How does a binder grip a largely helical surface where aromatic and aliphatic side chains lie among polar and acidic ones? Greasy groups need close contact, while polar groups need partners to replace the water they lose. Here the surface belongs to an antibiotic biosynthesis monooxygenase from Enterobacterales, and the binder is a nanobody. All structures and binding outcomes below are computer predictions, not measurements.

Target: MTHPHGMLFVATNVAAEDEADFNQWYDHEHVAERVAIDGFLSGTRYQALDAERKYLGLYETRSLETFTSADYYAAFTRQTPWSVKNLERMITPVHRVCAITQQHGQGSGSHLAVLTL

Starting nanobody: QVQLQESGGGLVQAGGSLRLSCAKSGRFFEIFSTGWFRQAPGKEREFVAAIAYEVDVTNYADSVKGRFTILRDKGMNTAYLQMNSLEPEDTAVYYCAANGWDEKKNIMKVFWGQGTQVTVSS

Here is the predicted structure of the unmutated complex.
């Protein structure tokens, strides 16, 4: 059975005094921790040039069923103390579980534009 | 404070049916998905079924496909597990779990219920 790839979209701000630890955590533990979940294919972080929320994490998954899987539930049940600390530092975060319904082109660039229609 | 409350467990004869309910309490909890897990005596807890609300995707363990159905109400306050054609091997403590937004702690996590016993007699 073929299902569209999924995406977890997480955008947030953090207080200036927390940014150093937040970025260390995100870069060195958290992305890898999420990508290790069965069904997560990739994770990429972006820092805003011009957006309401300064930090964005995008994760692609094999399908939407990844978000209803036992491994997904386990990861969000048992989070490290460093993760709990930094997740609580998020200011006005946006979490979206998405289906990738269309994908065109190949390759990657250094910049991302996000448009909401 | 967010809490999950299971109900609807009990004793049923093989071939029978039960409907489990999982009610969420707490004003500021946004649920993205609800899952059901079970643990039989001497066994590890295993996945049964889950539903992700925003994308309306369900997932079932192979052992329950075609017999169990996960349902939710429109308000996302209650999820149900309709269990049909029950077998003695379905005997277990059933737990509901919810992945959601904890507004007090400002984090996404999984919350677990206390469990409800289901016993299927032959």
């Amino acid at each position: 059975m073929t299902h569209p790839h999924g995406m977890l979209f997480v955008a947030t701000n953090v207080a200036a005094e927390d940014e150093a630890d937040f970025n260390q955590w995100y870069d060195h533990e958290h992305v890898a921790e999420r990508v290790a979940i069965d069904g997560f294919l990739s994770g990429t972080r972006y820092q805003a040039l011009d957006a309401e929320r300064k930090y964005l994490g995008l994760y692609e998954t094999r399908s939407l069923e990844t978000f209803t899987s036992a491994d997904y539930y386990a990861a969000f049940t048992r989070q490290t103390p460093w993760s709990v600390k930094n997740l609580e530092r998020m200011i006005t975060p946006v979490h979206r579980v998405c289906a990738i319904t269309q994908q065109h082109g190949q390759g990657s660039g250094s910049h991302l534009a996000v448009l909401t229609l | 404070q967010v809490q999950l409350q299971e109900s609807g467990g009990g004793l049923v004869q093989a071939g029978g049916s039960l409907r489990l309910s999982c009610a969420k309490s707490g004003r500021f909890f946004e649920i993205f998905s609800t899952g059901w897990f079970r643990q039989a005596p001497g066994k590890e807890r295993e996945f049964v079924a889950a539903i992700a609300y925003e994308v309306d995707v369900t997932n079932y363990a192979d052992s329950v496909k075609g017999r169990f159905t996960i349902l939710r109400d429109k308000g996302m306050n209650t999820a149900y597990l309709q269990m049909n054609s029950l077998e003695p091997e379905d005997t277990a403590v059933y737990y509901c779990a919810a992945n959601g937004w904890d507004e007090k702690k400002n984090i996404m996590k999984v919350f677990w219920g206390q469990g409800t016993q289901v016993t299927v007699s032959s």

Numbering runs sequentially along each chain, without an antibody scheme. Each mutant changes one nanobody residue in the best design so far, the incumbent, and is compared with it.

Ser33 in CDR1 hydrogen-bonds to target Tyr73 through both backbone and side chain. In the model, does Ser33Ala tighten or loosen the complex?

Result: It loosens the modelled complex greatly, leaving no reliable binding arrangement. Alanine lacks the hydroxyl, which probably helps anchor Tyr73.

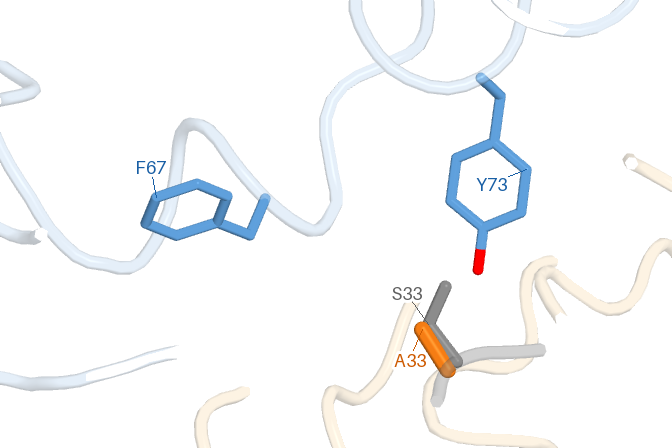
Ser33Ala beside target Phe67 and Tyr73, with the old side chain gray, the new one orange and target residues blue. Throughout, dashed lines are the polar contacts of just the one model drawn; some don't hold up in repeat predictions, and the text doesn't count them.

Asn99 in CDR3 hydrogen-bonds to target Tyr72 and lies against both it and Tyr73. Is Asn99Pro predicted to bind more strongly or more weakly?

Result: Far more weakly, and the model cannot place the nanobody with confidence. Proline restricts the backbone and removes its NH, which may distort the base of the loop.

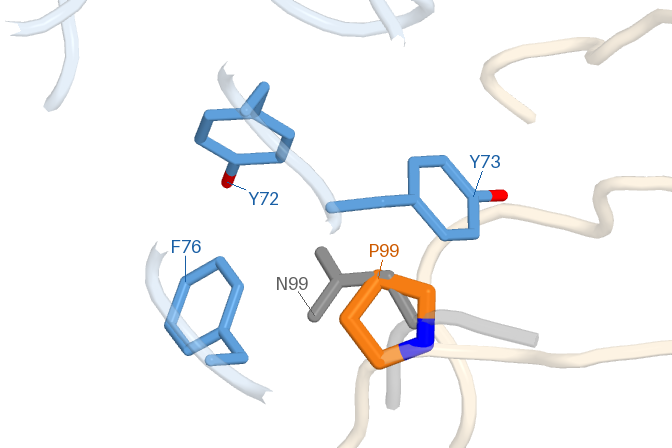
Asn99Pro with target Tyr72, Tyr73 and Phe76.

Ile51 in CDR2 only grazes target Thr68. Would Ile51Val weaken predicted binding?

Result: No, the two are about equivalent. Valine grazes Thr68 too, so the missing carbon seems to contribute little.

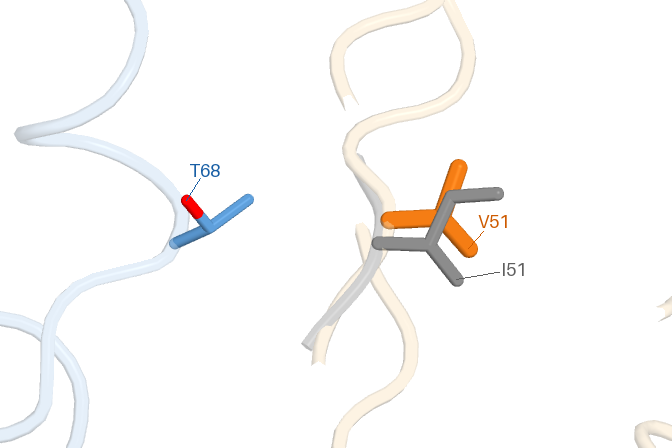
Ile51Val near target Thr68.

Ala52, also in CDR2, makes slight contact with target Thr68. Does Ala52Lys tighten or loosen the modelled complex?

Result: It loosens it severely, and no dependable arrangement emerges. There is probably too little room for a long, charged side chain.

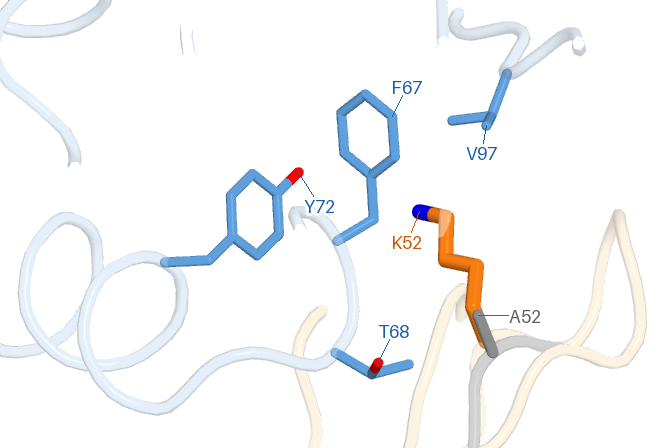
Ala52Lys with target Phe67, Thr68, Tyr72 and Val97.

Val110 in CDR3 rests against target Tyr73, Phe76 and Thr77, and its backbone hydrogen-bonds to that of Phe76. Which describes Val110Phe, a stronger or a weaker predicted binder?

Result: A much weaker one, whose position on the target is uncertain. The ring likely crowds a spot where the backbones must approach closely.

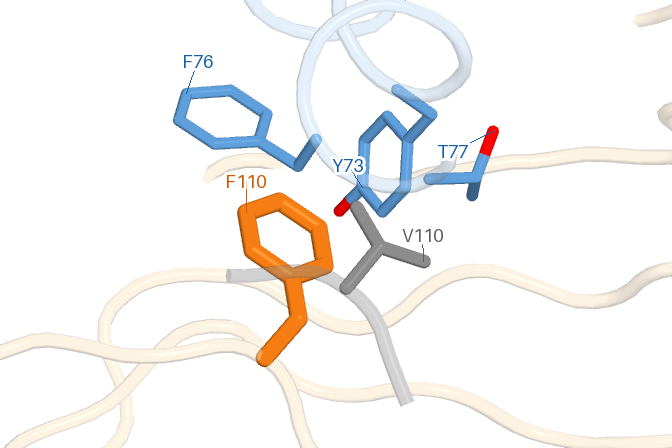
Val110Phe with target Tyr73, Phe76 and Thr77.

Glu103 in CDR3 has no lasting contact with the target. Is Glu103Ser expected to weaken binding?

Result: No, predicted binding is about the same. Serine also stays clear of the target, and nanobody Asn106 loses contact with target Pro93 at no evident cost.

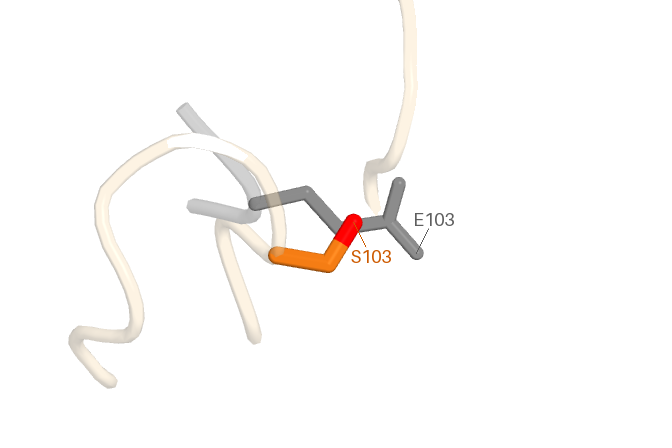
Glu103Ser, with no target residue close enough to be drawn.

Asn59 in CDR2 hydrogen-bonds to the backbone of target Thr68. Does Asn59Gln tighten or loosen the computed complex?

Result: Neither, to any clear degree. The longer amide bonds to the backbone of target Glu65 and to Thr68 itself, apparently an even trade.

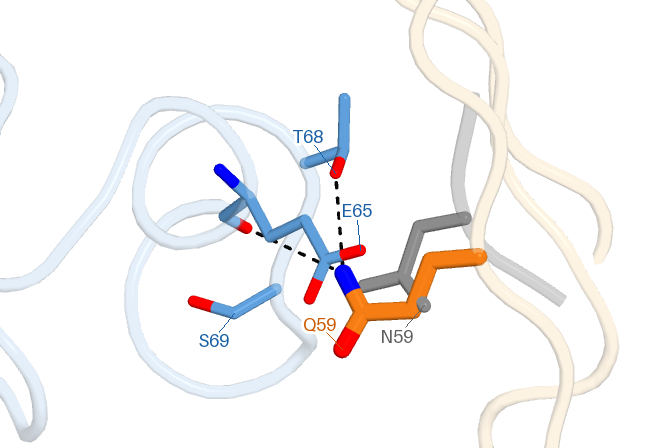
Asn59Gln with target Glu65, Thr68 and Ser69.

Thr34 in CDR1 hydrogen-bonds through its backbone to target Tyr73. Is Thr34Arg a stronger or a weaker binder in the model?

Result: A weaker predicted binder. Arginine only brushes Tyr73, and the backbone bonds to it from both position 34 and nanobody Gly35 disappear. The larger side chain may shift this stretch of backbone.

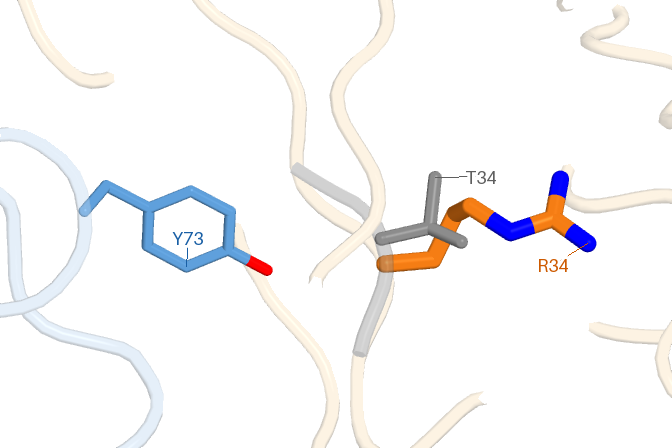
Thr34Arg beside target Tyr73.

Lys105 in CDR3 lies against target Glu88. Would Lys105Phe weaken predicted binding?

Result: Yes, it is weaker. Phenylalanine hardly reaches Glu88, and a neutral ring is presumably a poorer neighbour for a carboxylate than a positive charge is.

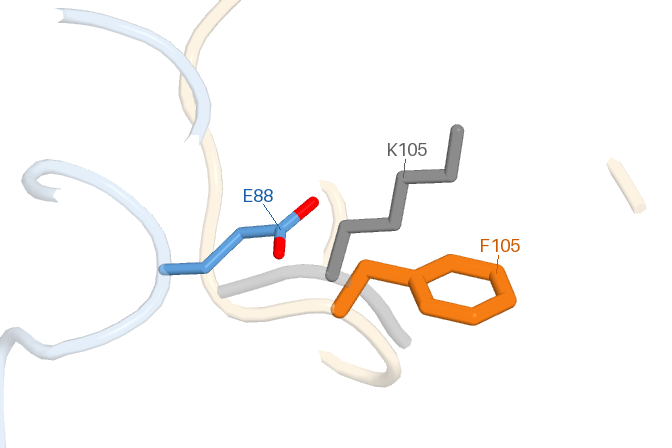
Lys105Phe near target Glu88.

Back in CDR2, Ala52 skims target Thr68. Does Ala52Gly tighten or loosen the modelled complex?

Result: Neither; it is essentially unchanged. Glycine skims Thr68 too, while nanobody Asn59 moves its hydrogen bond from the backbone of Thr68 to that of target Glu65 and rests against Thr68. Position 52 seems mainly to need smallness.

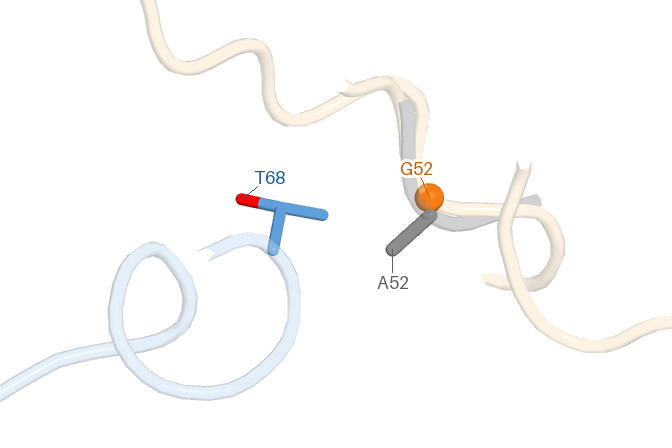
Ala52Gly near target Thr68.

Val110 sits against target Tyr73, Phe76 and Thr77. Is Val110Met predicted to be a stronger or a weaker binder?

Result: Far weaker, with no trustworthy placement on the target. Flexible methionine fares as badly as phenylalanine, suggesting that size is the obstacle.

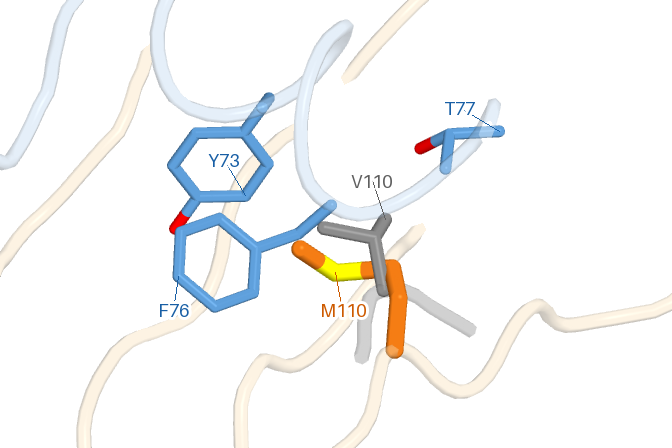
Val110Met with target Tyr73, Phe76 and Thr77.

Asn99 touches target Tyr72 and Tyr73, hydrogen-bonding to the former. Would Asn99Leu weaken binding in the model?

Result: No, predicted binding is stronger, and this mutant becomes the incumbent. Leucine gives up the hydrogen bond but touches both tyrosines and target Phe76. Nanobody Ser33 and Asn59 settle against target Tyr73 and Thr68 respectively, while nanobody Trp112 loses its hydrogen bond to target Thr77. The aromatic cluster probably suits a hydrocarbon better than a similarly shaped amide.

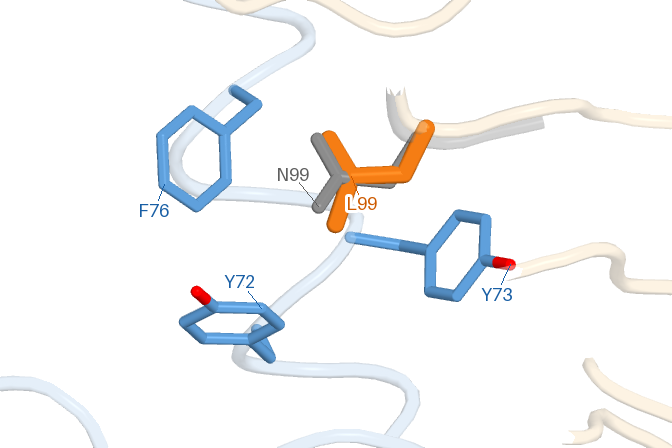
Asn99Leu with target Tyr72, Tyr73 and Phe76.

In this incumbent, Lys105 forms a salt bridge with target Glu88. Does Lys105Arg tighten or loosen the modelled complex?

Result: Neither appreciably. Arginine keeps the salt bridge, so positive charge appears to matter more than which group supplies it.

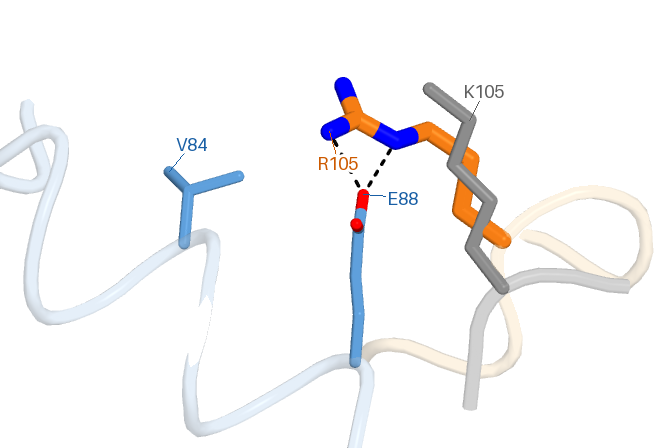
Lys105Arg with target Val84 and Glu88.

Val110 now contacts target Tyr73 and Phe76, without its earlier backbone bond. Which describes Val110Ala, a stronger or a weaker predicted binder?

Result: A stronger one, which becomes the incumbent and retains Leu99. Alanine touches Phe76 and target Thr77 and restores the backbone bond to Phe76, probably because a smaller side chain lets the chains draw closer. Elsewhere, nanobody Phe37 replaces Phe47 against target Ala70, and nanobody Asn59 touches target Glu65 and bonds to the side chain of target Thr68 instead of its backbone.

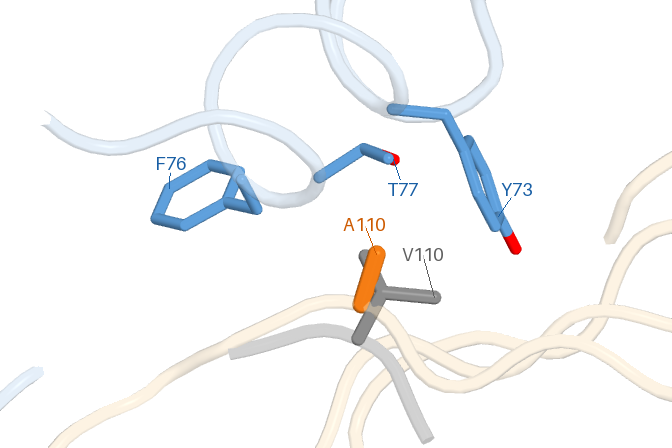
Val110Ala with target Tyr73, Phe76 and Thr77.

Val55 in CDR2 nestles against target Leu64, Val97 and Cys98. Is Val55Ile expected to weaken binding?

Result: No, it strengthens predicted binding and joins Leu99 and Ala110 in the incumbent. Isoleucine keeps only the Val97 contact, while nanobody Phe32 gains contact with target Phe67 and Val97. Nanobody Glu54 loses its hold on Val97, and Asn59 its hydrogen bond to target Thr68. The hydrophobic patch may fit better after rearranging, though these mixed shifts do not settle the reason.

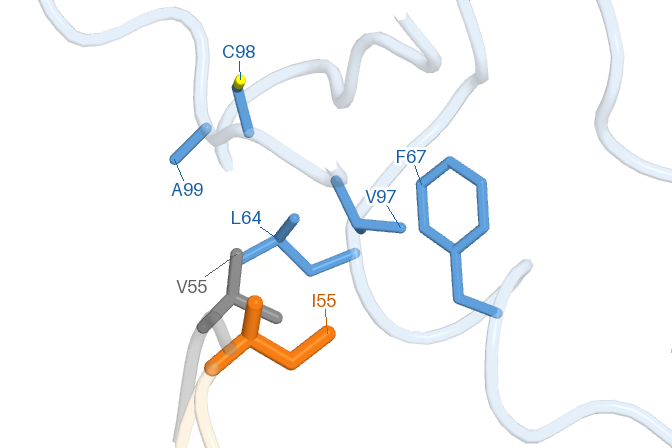
Val55Ile with target Leu64, Phe67, Val97, Cys98 and Ala99.

Leu99 lies against target Tyr72, Tyr73 and Phe76. Does Leu99Val tighten or loosen the computed complex?

Result: It loosens it. Valine touches the same rings, and nanobody Ile55 and Trp101 even gain contact with target Phe67 and Pro93 respectively. The contacts do not explain the loss, although a shorter side chain may fill the space less well.

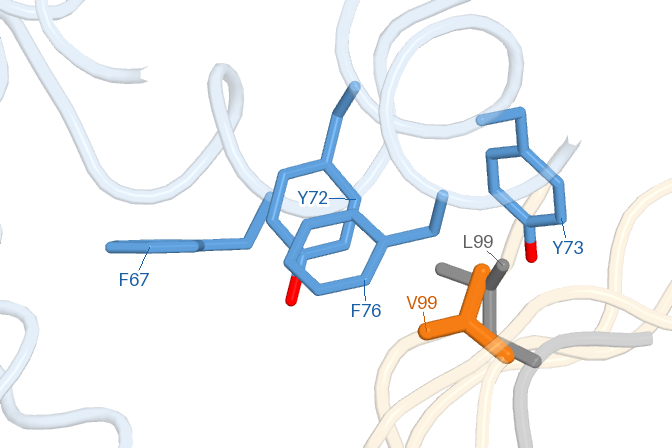
Leu99Val with target Phe67, Tyr72, Tyr73 and Phe76.

Phe32 in CDR1 leans on target Phe67 and Val97. Is Phe32Pro a stronger or a weaker binder in the model?

Result: A far weaker predicted binder. Proline makes no sustained target contact, and a new contact between nanobody Met108 and target His95 does not compensate. Losing the aromatic ring likely uncovers the hydrophobic patch, and proline may also bend CDR1.

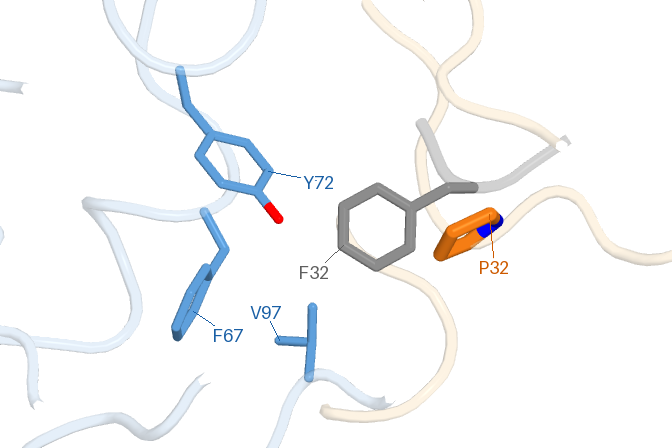
Phe32Pro with target Phe67, Tyr72 and Val97.

The best design overall combines Val55Ile, Asn99Leu and Val110Ala. It is predicted to bind far better than the starting nanobody, and its interface is modelled with confidence.

Final nanobody: QVQLQESGGGLVQAGGSLRLSCAKSGRFFEIFSTGWFRQAPGKEREFVAAIAYEIDVTNYADSVKGRFTILRDKGMNTAYLQMNSLEPEDTAVYYCAALGWDEKKNIMKAFWGQGTQVTVSS

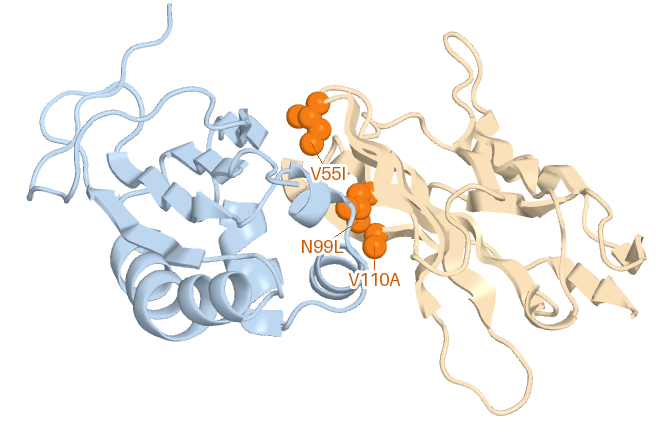
The whole final complex, with the target pale blue, the nanobody pale orange and the side chains that differ from the start as orange spheres.

The predictions favor a binder built around target Tyr72, Tyr73 and Phe76. Tyr73 takes hydrogen bonds from the backbone of nanobody residues 33 to 35 and from the Ser33 hydroxyl, so Ser33 and Thr34 are best retained. Nanobody position 99 suits leucine, which reaches all these rings, and position 110 suits alanine, small enough for its backbone to meet that of Phe76.

At target Phe67 and Val97, the predictions favor phenylalanine at nanobody position 32, with isoleucine at 55 also covering Val97. Opposite target Glu88, they favor lysine or arginine at 105. Modest substitutions at nanobody positions 51, 59 and 103 make little difference. They disfavor bulk at 34, 52 and 110, proline at 32 or 99, and an aromatic ring in place of the charge at 105.